# Reading a nanobody interface, swap by swap

The starting design is a 115-residue nanobody modelled against an acyltransferase from Paenibacillus. Its CDR loops gather around a target helix, while its framework lies against the neighbouring loops and strands. Every structure and effect here is predicted; none comes from measurement.

Target: MSGKITLGSYIHVAAYSALYGGDQGIFIEDFANISSRVSIYSISDDYSGETMTNPMVPEKYKHVTSEPIRIEKHSLIGSGSIVMPGVTIREGSSFGAFSFIKNDSNEWSINAGIPSKELKKRSMQALVLEQKWLEERGGLE

Starting nanobody: EVQLVESGGGLVQTGDSLRLSCAASGSTDSIDMMAWFRQAPGKQRELVARVDYNGGATYADFAKVRFTISRDTAKQTVYLQMSSLRPEDTAVYYCAVADTYHGYWGQGTQVTVSS

Co-folded model of the target and the binder:
């Protein structure tokens, strides 16, 4: 992990995952689940060929994209996936293994692919289960 | 298993009101959460409003003033009352419901608001 990273409650980040927050940051909300070997880049080099790359080159010859990444509540990012700068992973969206995530997702969607696309709608059942669990905890007190 | 039947969509003019209905039927009477989402052409699907089993409602910012979600527990039906409709409200509106075991989506109903 490097740069600005903000975590909510009940977050899981599995082994070998890399979070590059930069100045703009990575913001992860409650109940998000990041599987193993996920790479999250709020900073990325210019892949177009129009400018130079790498840290050994002066900044005046480069154009590094730096944009915040938001990973909203109940999101699931499958193993080996890559998240690009400026992406909002909307509430309840899930991504299959090895997804390339360069665009915002739909809320409560199941996504996969390179680049990732919505395959179908995802059940909101997690919201019901969360409500019941929180009520059990509150009711015990 | 639950079946969802959405109705009430159609073509209306700017400033009109429209009421969407979604009736849940089938093997369960214990729906814990009911919601409306919408998706406009070329845009991400977004929550419009959600209501839980004890009547608590959550609205998207754009819906807080103009739209009202309600449910009829006896009929297991959720309603979306939409007022002061604008062309920007043009979208497919989806009903969604969930209980402790399953979640379900409707097929969607088209709402088109002309100027």
């Amino acid at each position: 992990m490097s740069g600005k990273i903000t975590l909510g409650s009940y977050i899981h980040v599995a082994a070998y995952s890399a979070l590059y927050g930069g100045d703009q940051g990575i913001f992860i909300e409650d109940f998000a689940n990041i599987s193993s070997r996920v790479s999250i880049y709020s900073i990325s080099d210019d892949y177009s060929g129009e400018t130079m790359t790498n840290p050994m080159v002066p900044e005046k010859y480069k154009h590094v994209t730096s944009e915040p990444i938001r990973i909203e509540k109940h999101s699931l990012i499958g193993s080996g996936s890559i998240v690009m700068p400026g992406v909002t992973i909307r509430e309840g969206s899930s991504f299959g293994a090895f997804s390339f995530i360069k665009n915002d997702s739909n809320e409560w969607s199941i996504n996969a692919g390179i680049p990732s696309k919505e395959l179908k709608k995802r059940s909101m059942q997690a919201l019901v289960l969360e409500q019941k669990w929180l009520e059990e905890r509150g009711g015990l007190e | 298993e639950v079946q969802l039947v959405e109705s009430g969509g159609g073509l209306v003019q700017t400033g009109d009101s429209l009421r969407l209905s979604c009736a849940a039927s089938g093997s369960t009477d214990s729906i814990d959460m009911m919601a409306w989402f919408r998706q406009a052409p070329g845009k991400q699907r977004e929550l419009v409003a959600r209501v839980d089993y004890n009547g608590g409602a959550t609205y998207a910012d754009f819906a807080k003033v103009r739209f009202t979600i309600s449910r009829d527990t006896a009929k297991q039906t959720v309603y979306l009352q939409m007022s002061s409709l604008r062309p920007e409200d043009t979208a497919v509106y989806y009903c969604a419901v969930a209980d402790t075991y399953h979640g379900y989506w409707g097929q969607g109903t088209q709402v088109t608001v002309s100027s």

Numbering is sequential along each chain, with no antibody scheme applied. The binder's CDRs meet the target's M124 and helix residues Q125, L127, V128 and Q131. In the framework, R45 forms a salt bridge with target E118, and W105 leans on target W108 and K121.

Each mutant is built from, and compared with, the best design so far, called the reference. Swaps are always in the binder.

## 1. T100W

T100, in CDR3, hydrogen-bonds through its backbone to target Q125. Should T100W be avoided?

Yes, predicted binding drops sharply, and the mutant finds no reliable placement. A backbone bond needs no particular side chain, but tryptophan's bulk may push the loop out of position.

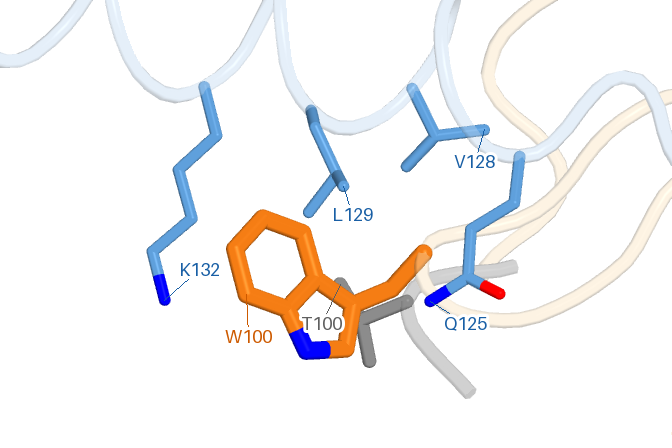
T100W near target Q125, V128, L129 and K132, with the old side chain gray, the new one orange and target residues blue. The close-ups each come from a single predicted structure, whose polar contacts are dashed; some don't hold up in repeat predictions, and the text doesn't count them.

## 2. D52M

D52, in CDR2, touches target Q131. With D52M, would binding suffer?

No, it is predicted to improve. M52 rests on target V128, and the binder's Y53 gains contacts with target Q131 and K132. A flexible, nonpolar side chain probably suits this greasy helix face better than a charge that prefers water. This mutant becomes the reference.

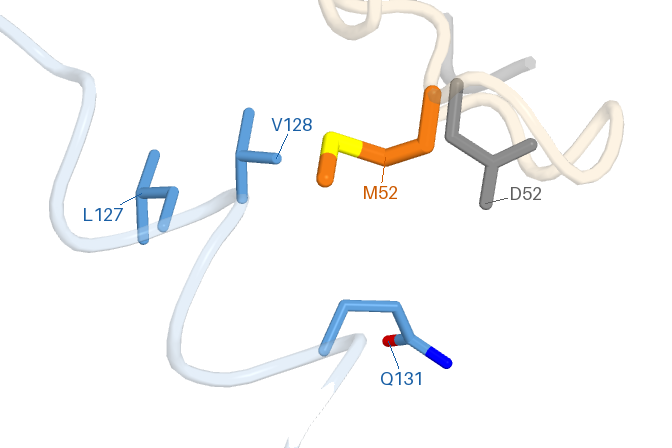
D52M beside target L127, V128 and Q131.

## 3. M33Y

M33, in CDR1, lies against target M124 and V128. Would M33Y beat the reference?

Probably not; it is predicted to fall far short. Y33 adds target L127 to those contacts, and binder R50 trades L127 for a salt bridge with target E91. Binder Y53 and N54 lose hydrogen bonds to target K132 and E135, respectively. The rigid ring may crowd the patch and displace CDR2.

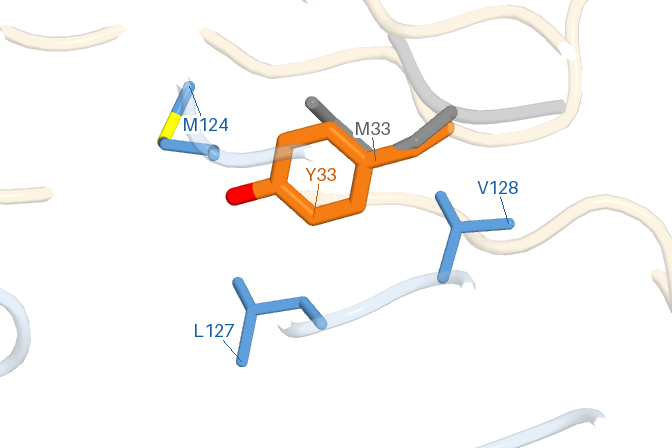
M33Y among target M124, L127 and V128.

## 4. M33R and G103N

M33 contacts target M124 and V128, while the backbone of G103, in CDR3, hydrogen-bonds to target S123. Does the M33R/G103N mutant bind less or more avidly?

Much less avidly, by prediction, with no dependable binding arrangement. Arginine would bring charge into a nonpolar patch, and asparagine may crowd the close backbone approach. Either could be responsible.

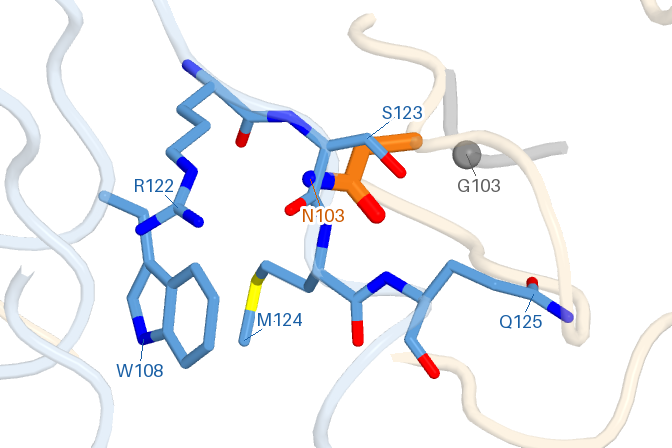
G103N, overlaid on the earlier design's pose, near target R122, S123, M124 and Q125.

## 5. R50Y

R50, in CDR2, rests against target L127. What happens to binding with R50Y?

It is expected to fall steeply, and the model cannot place the mutant with confidence. Arginine can lay its flexible stem on leucine while keeping its charged tip exposed, which a stiff ring may be unable to imitate.

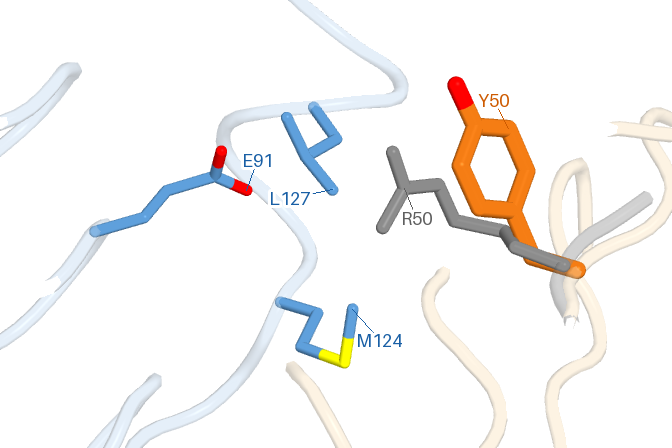
R50Y, overlaid on the earlier design's pose, near target E91, M124 and L127.

## 6. D32N

D32, in CDR1, touches target V128 and forms a salt bridge with target K132. What is the consequence of D32N?

Greatly reduced predicted binding, with no trustworthy complex. Asparagine keeps roughly the same shape but lacks the charge, suggesting that attraction to K132 matters.

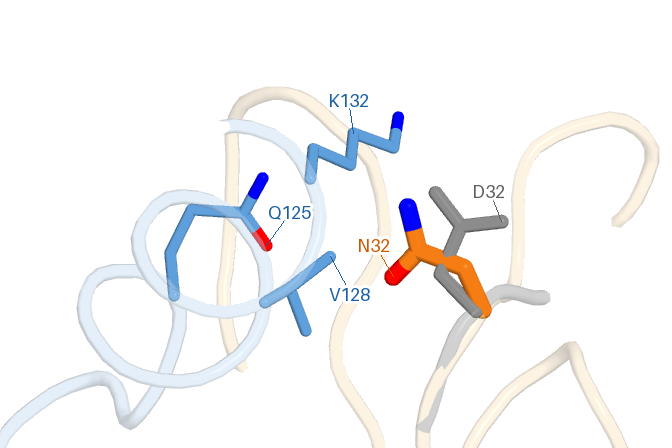
D32N near target Q125, V128 and K132.

## 7. N54Y and T100G

N54, in CDR2, hydrogen-bonds to target E135, and T100's backbone bonds to target Q125. Should N54Y with T100G be avoided?

Yes, computed binding drops heavily, and the docking becomes uncertain. Tyrosine may not reproduce the short polar contact, and glycine may loosen CDR3. Their effects cannot be separated.

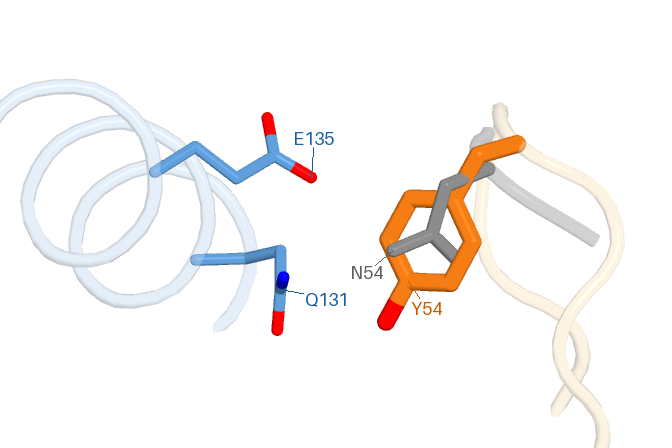
N54Y, overlaid on the earlier design's pose, near target Q131 and E135.

## 8. A98L

A98, in CDR3, sits against target Q125. If A98L were made, would binding suffer?

Yes, severely, according to the prediction, which yields no convincing placement. The space where CDR3 meets the start of the helix may be too small for leucine.

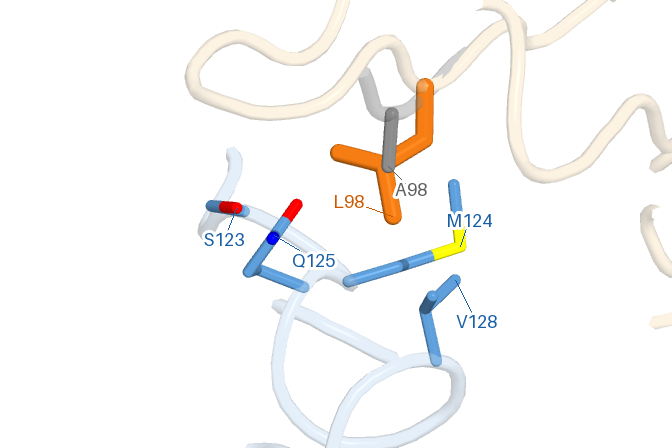
A98L near target S123, M124, Q125 and V128.

## 9. Y53T

Y53, in CDR2, touches target V128, Q131, K132 and E135, hydrogen-bonding to E135 and the backbone of K132. Would Y53T beat the reference?

Probably not; they are predicted to be about even. T53 keeps no steady contact. Binder T100 picks up target K132, while M33 loses target V128. Despite its reach, the tyrosine seems dispensable, and the contacts do not explain why. The reference keeps Y53.

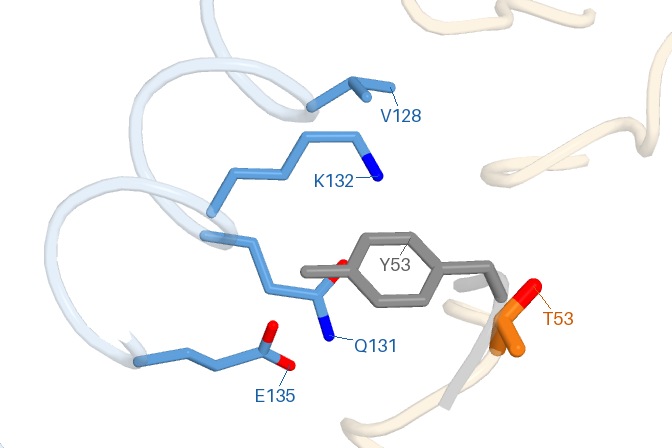
Y53T near target V128, Q131, K132 and E135.

## 10. D32E and G103Y

D32 touches target V128 and pairs with K132, and G103's backbone bonds to target S123. Does D32E/G103Y bind less or more avidly?

Far less avidly in the model, which leaves its position unresolved. Glutamate keeps the charge but may overshoot, while tyrosine adds a ring where there was no side chain. Neither can be blamed alone.

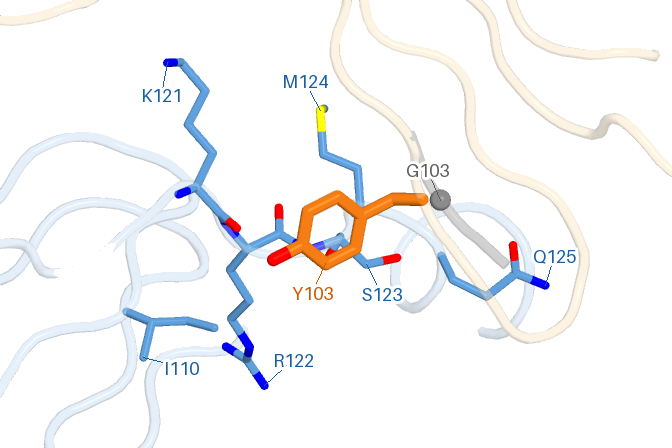
G103Y, overlaid on the earlier design's pose, near target K121, R122, S123, M124 and Q125.

## 11. M52G

M52 lies on target V128. What does M52G do to binding?

Predicted binding plunges, and no clear docking emerges. Glycine removes the nonpolar contact and may make CDR2 floppier. Methionine's advantage over aspartate therefore seems to involve more than shedding a charge.

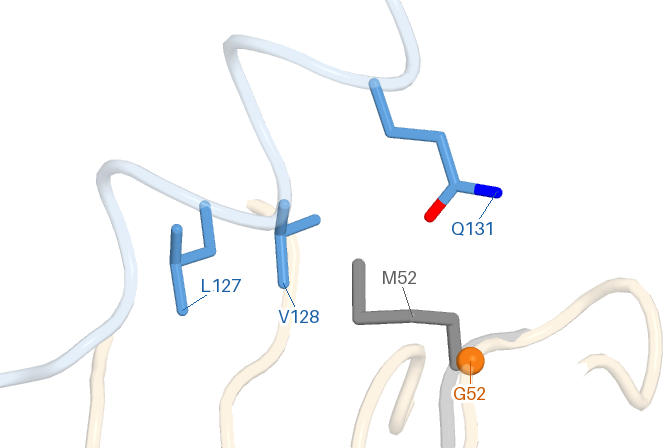
M52G beside target L127, V128 and Q131.

## 12. A96F and Y101P

In CDR3, A96 grazes target M124 and Y101 brushes target Q125. What follows from A96F with Y101P?

Much weaker predicted binding, without a credible complex. Phenylalanine may not fit, and proline restricts the backbone and removes its hydrogen-bond donor. Either swap could distort the loop.

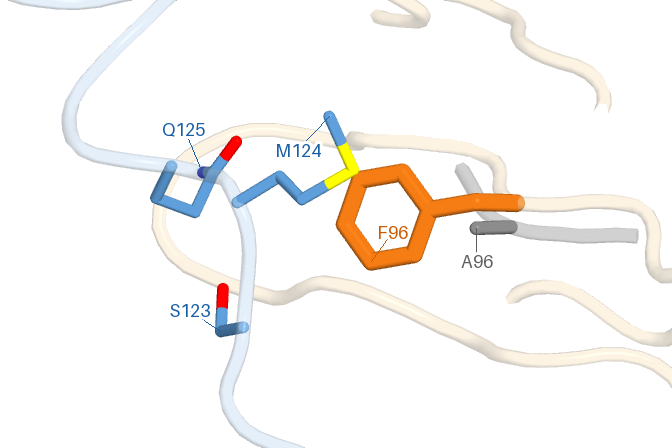
A96F near target S123, M124 and Q125.

## 13. D32F

D32 contacts target V128 and pairs its charge with target K132. Should D32F be avoided?

Yes, modelled binding falls drastically, and the placement is unreliable. A ring might suit valine, but it cannot form the salt bridge. Together with D32N, this suggests a preference for a small acid here.

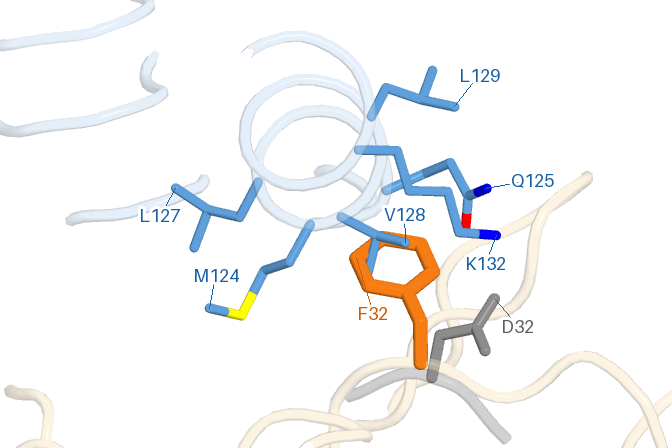
D32F, overlaid on the earlier design's pose, near target Q125, V128 and K132.

## 14. D99N

D99, in CDR3, makes only glancing contact with target Q125. Would D99N harm binding?

No, binding is predicted to improve. N99 skims target Q125 and V128. Binder R50 gains a salt bridge with target E91, and T100 reaches target K132. Meanwhile, M33 loses target V128, and Y53 and N54 each lose a hydrogen bond.

Removing a charge near the interface may help, but the contacts leave the cause unclear: R50's bridge also appears with M33Y. This mutant is the new reference, carrying D52M and D99N.

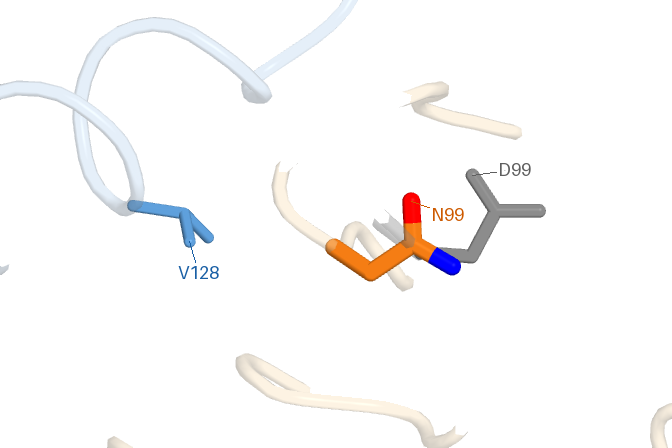
D99N near target V128.

## 15. M33L and Y101H

M33 now touches just target M124, and Y101's backbone hydrogen-bonds to target Q125. Would M33L/Y101H beat the reference?

Most likely, yes; predicted binding improves. L33 spans target M124, L127 and V128, and H101 keeps the backbone bond. Binder M52 gains target L127 and A98 gains M124 and Q125, while G103 loses its bond to target S123.

Y33 reaches the same three residues as L33, so leucine's compact shape may matter more than its reach. Neither swap is tested alone, however, and both pass into the new reference.

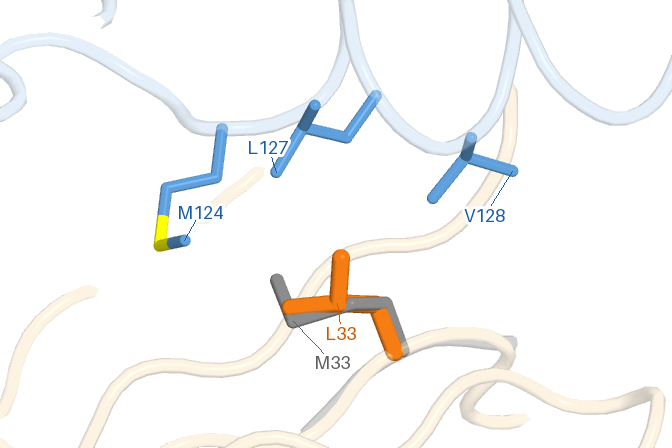
M33L among target M124, L127 and V128.

## 16. G103S

G103's backbone now hydrogen-bonds to target Q125. Does G103S bind less or more avidly?

About equally, by prediction. S103 touches target S123 and hydrogen-bonds to the backbone of M124. Binder R45 gains a backbone bond with target E107 and W105 meets target W108, but Q44 loses its bond to target D104 and A98 leaves Q125. A small side chain seems to fit, with gains offsetting losses. The reference keeps glycine.

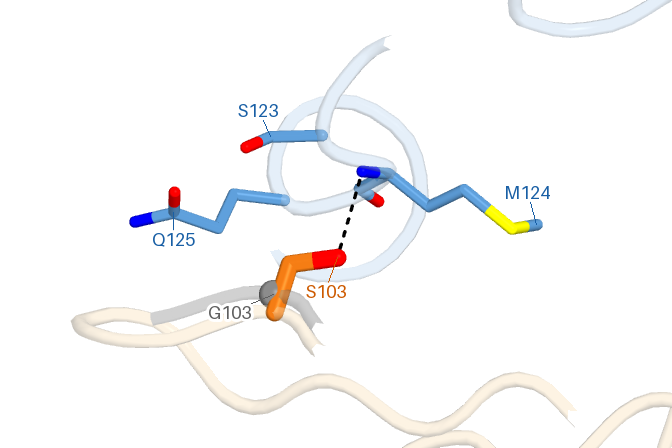
G103S beside target S123, M124 and Q125.

## What this target wants

The best design is mutant 15, carrying M33L, D52M, D99N and Y101H. It is predicted to bind far better than the start, though confidence in its interface is only moderate.

Final nanobody: EVQLVESGGGLVQTGDSLRLSCAASGSTDSIDLMAWFRQAPGKQRELVARVMYNGGATYADFAKVRFTISRDTAKQTVYLQMSSLRPEDTAVYYCAVANTHHGYWGQGTQVTVSS

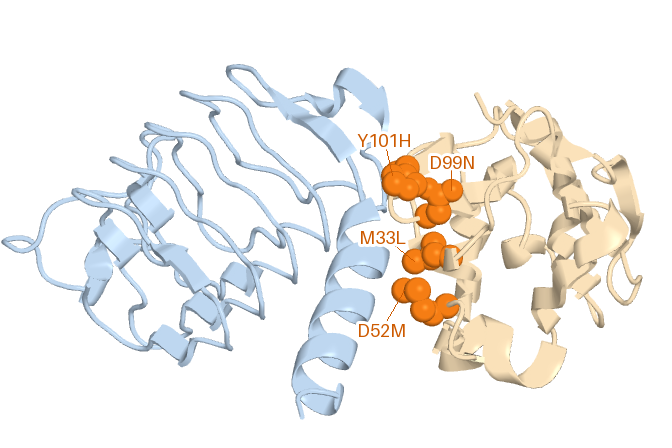
The final complex, with the target pale blue, the binder pale orange and side chains that differ from the start as orange spheres.

The predictions favor aliphatic side chains over the target's M124, L127 and V128: methionine at binder position 52 and, less certainly, leucine at 33. Beside them, they favor R50, which touches target L127 and pairs with E91. Aspartate is preferred at 32, although its salt bridge to target K132 is absent from the final model. Position 53 tolerates threonine.

In CDR3, the backbones of binder residues 100, 101 and 103 hydrogen-bond to target Q125. This loop fares best with alanine at 98, neutral asparagine at 99, threonine at 100, and glycine or serine at 103. Framework residues F37, Q44, R45, Y94 and W105 hold the adjoining surface, but their preferences are untested.

The predictions argue against aromatic rings at binder positions 32, 33, 50 and 100, leucine at 98, loss of the charge at 32, and glycine at 52. Overall, they favor well-fitted nonpolar cover for the helix and an uncrowded CDR3.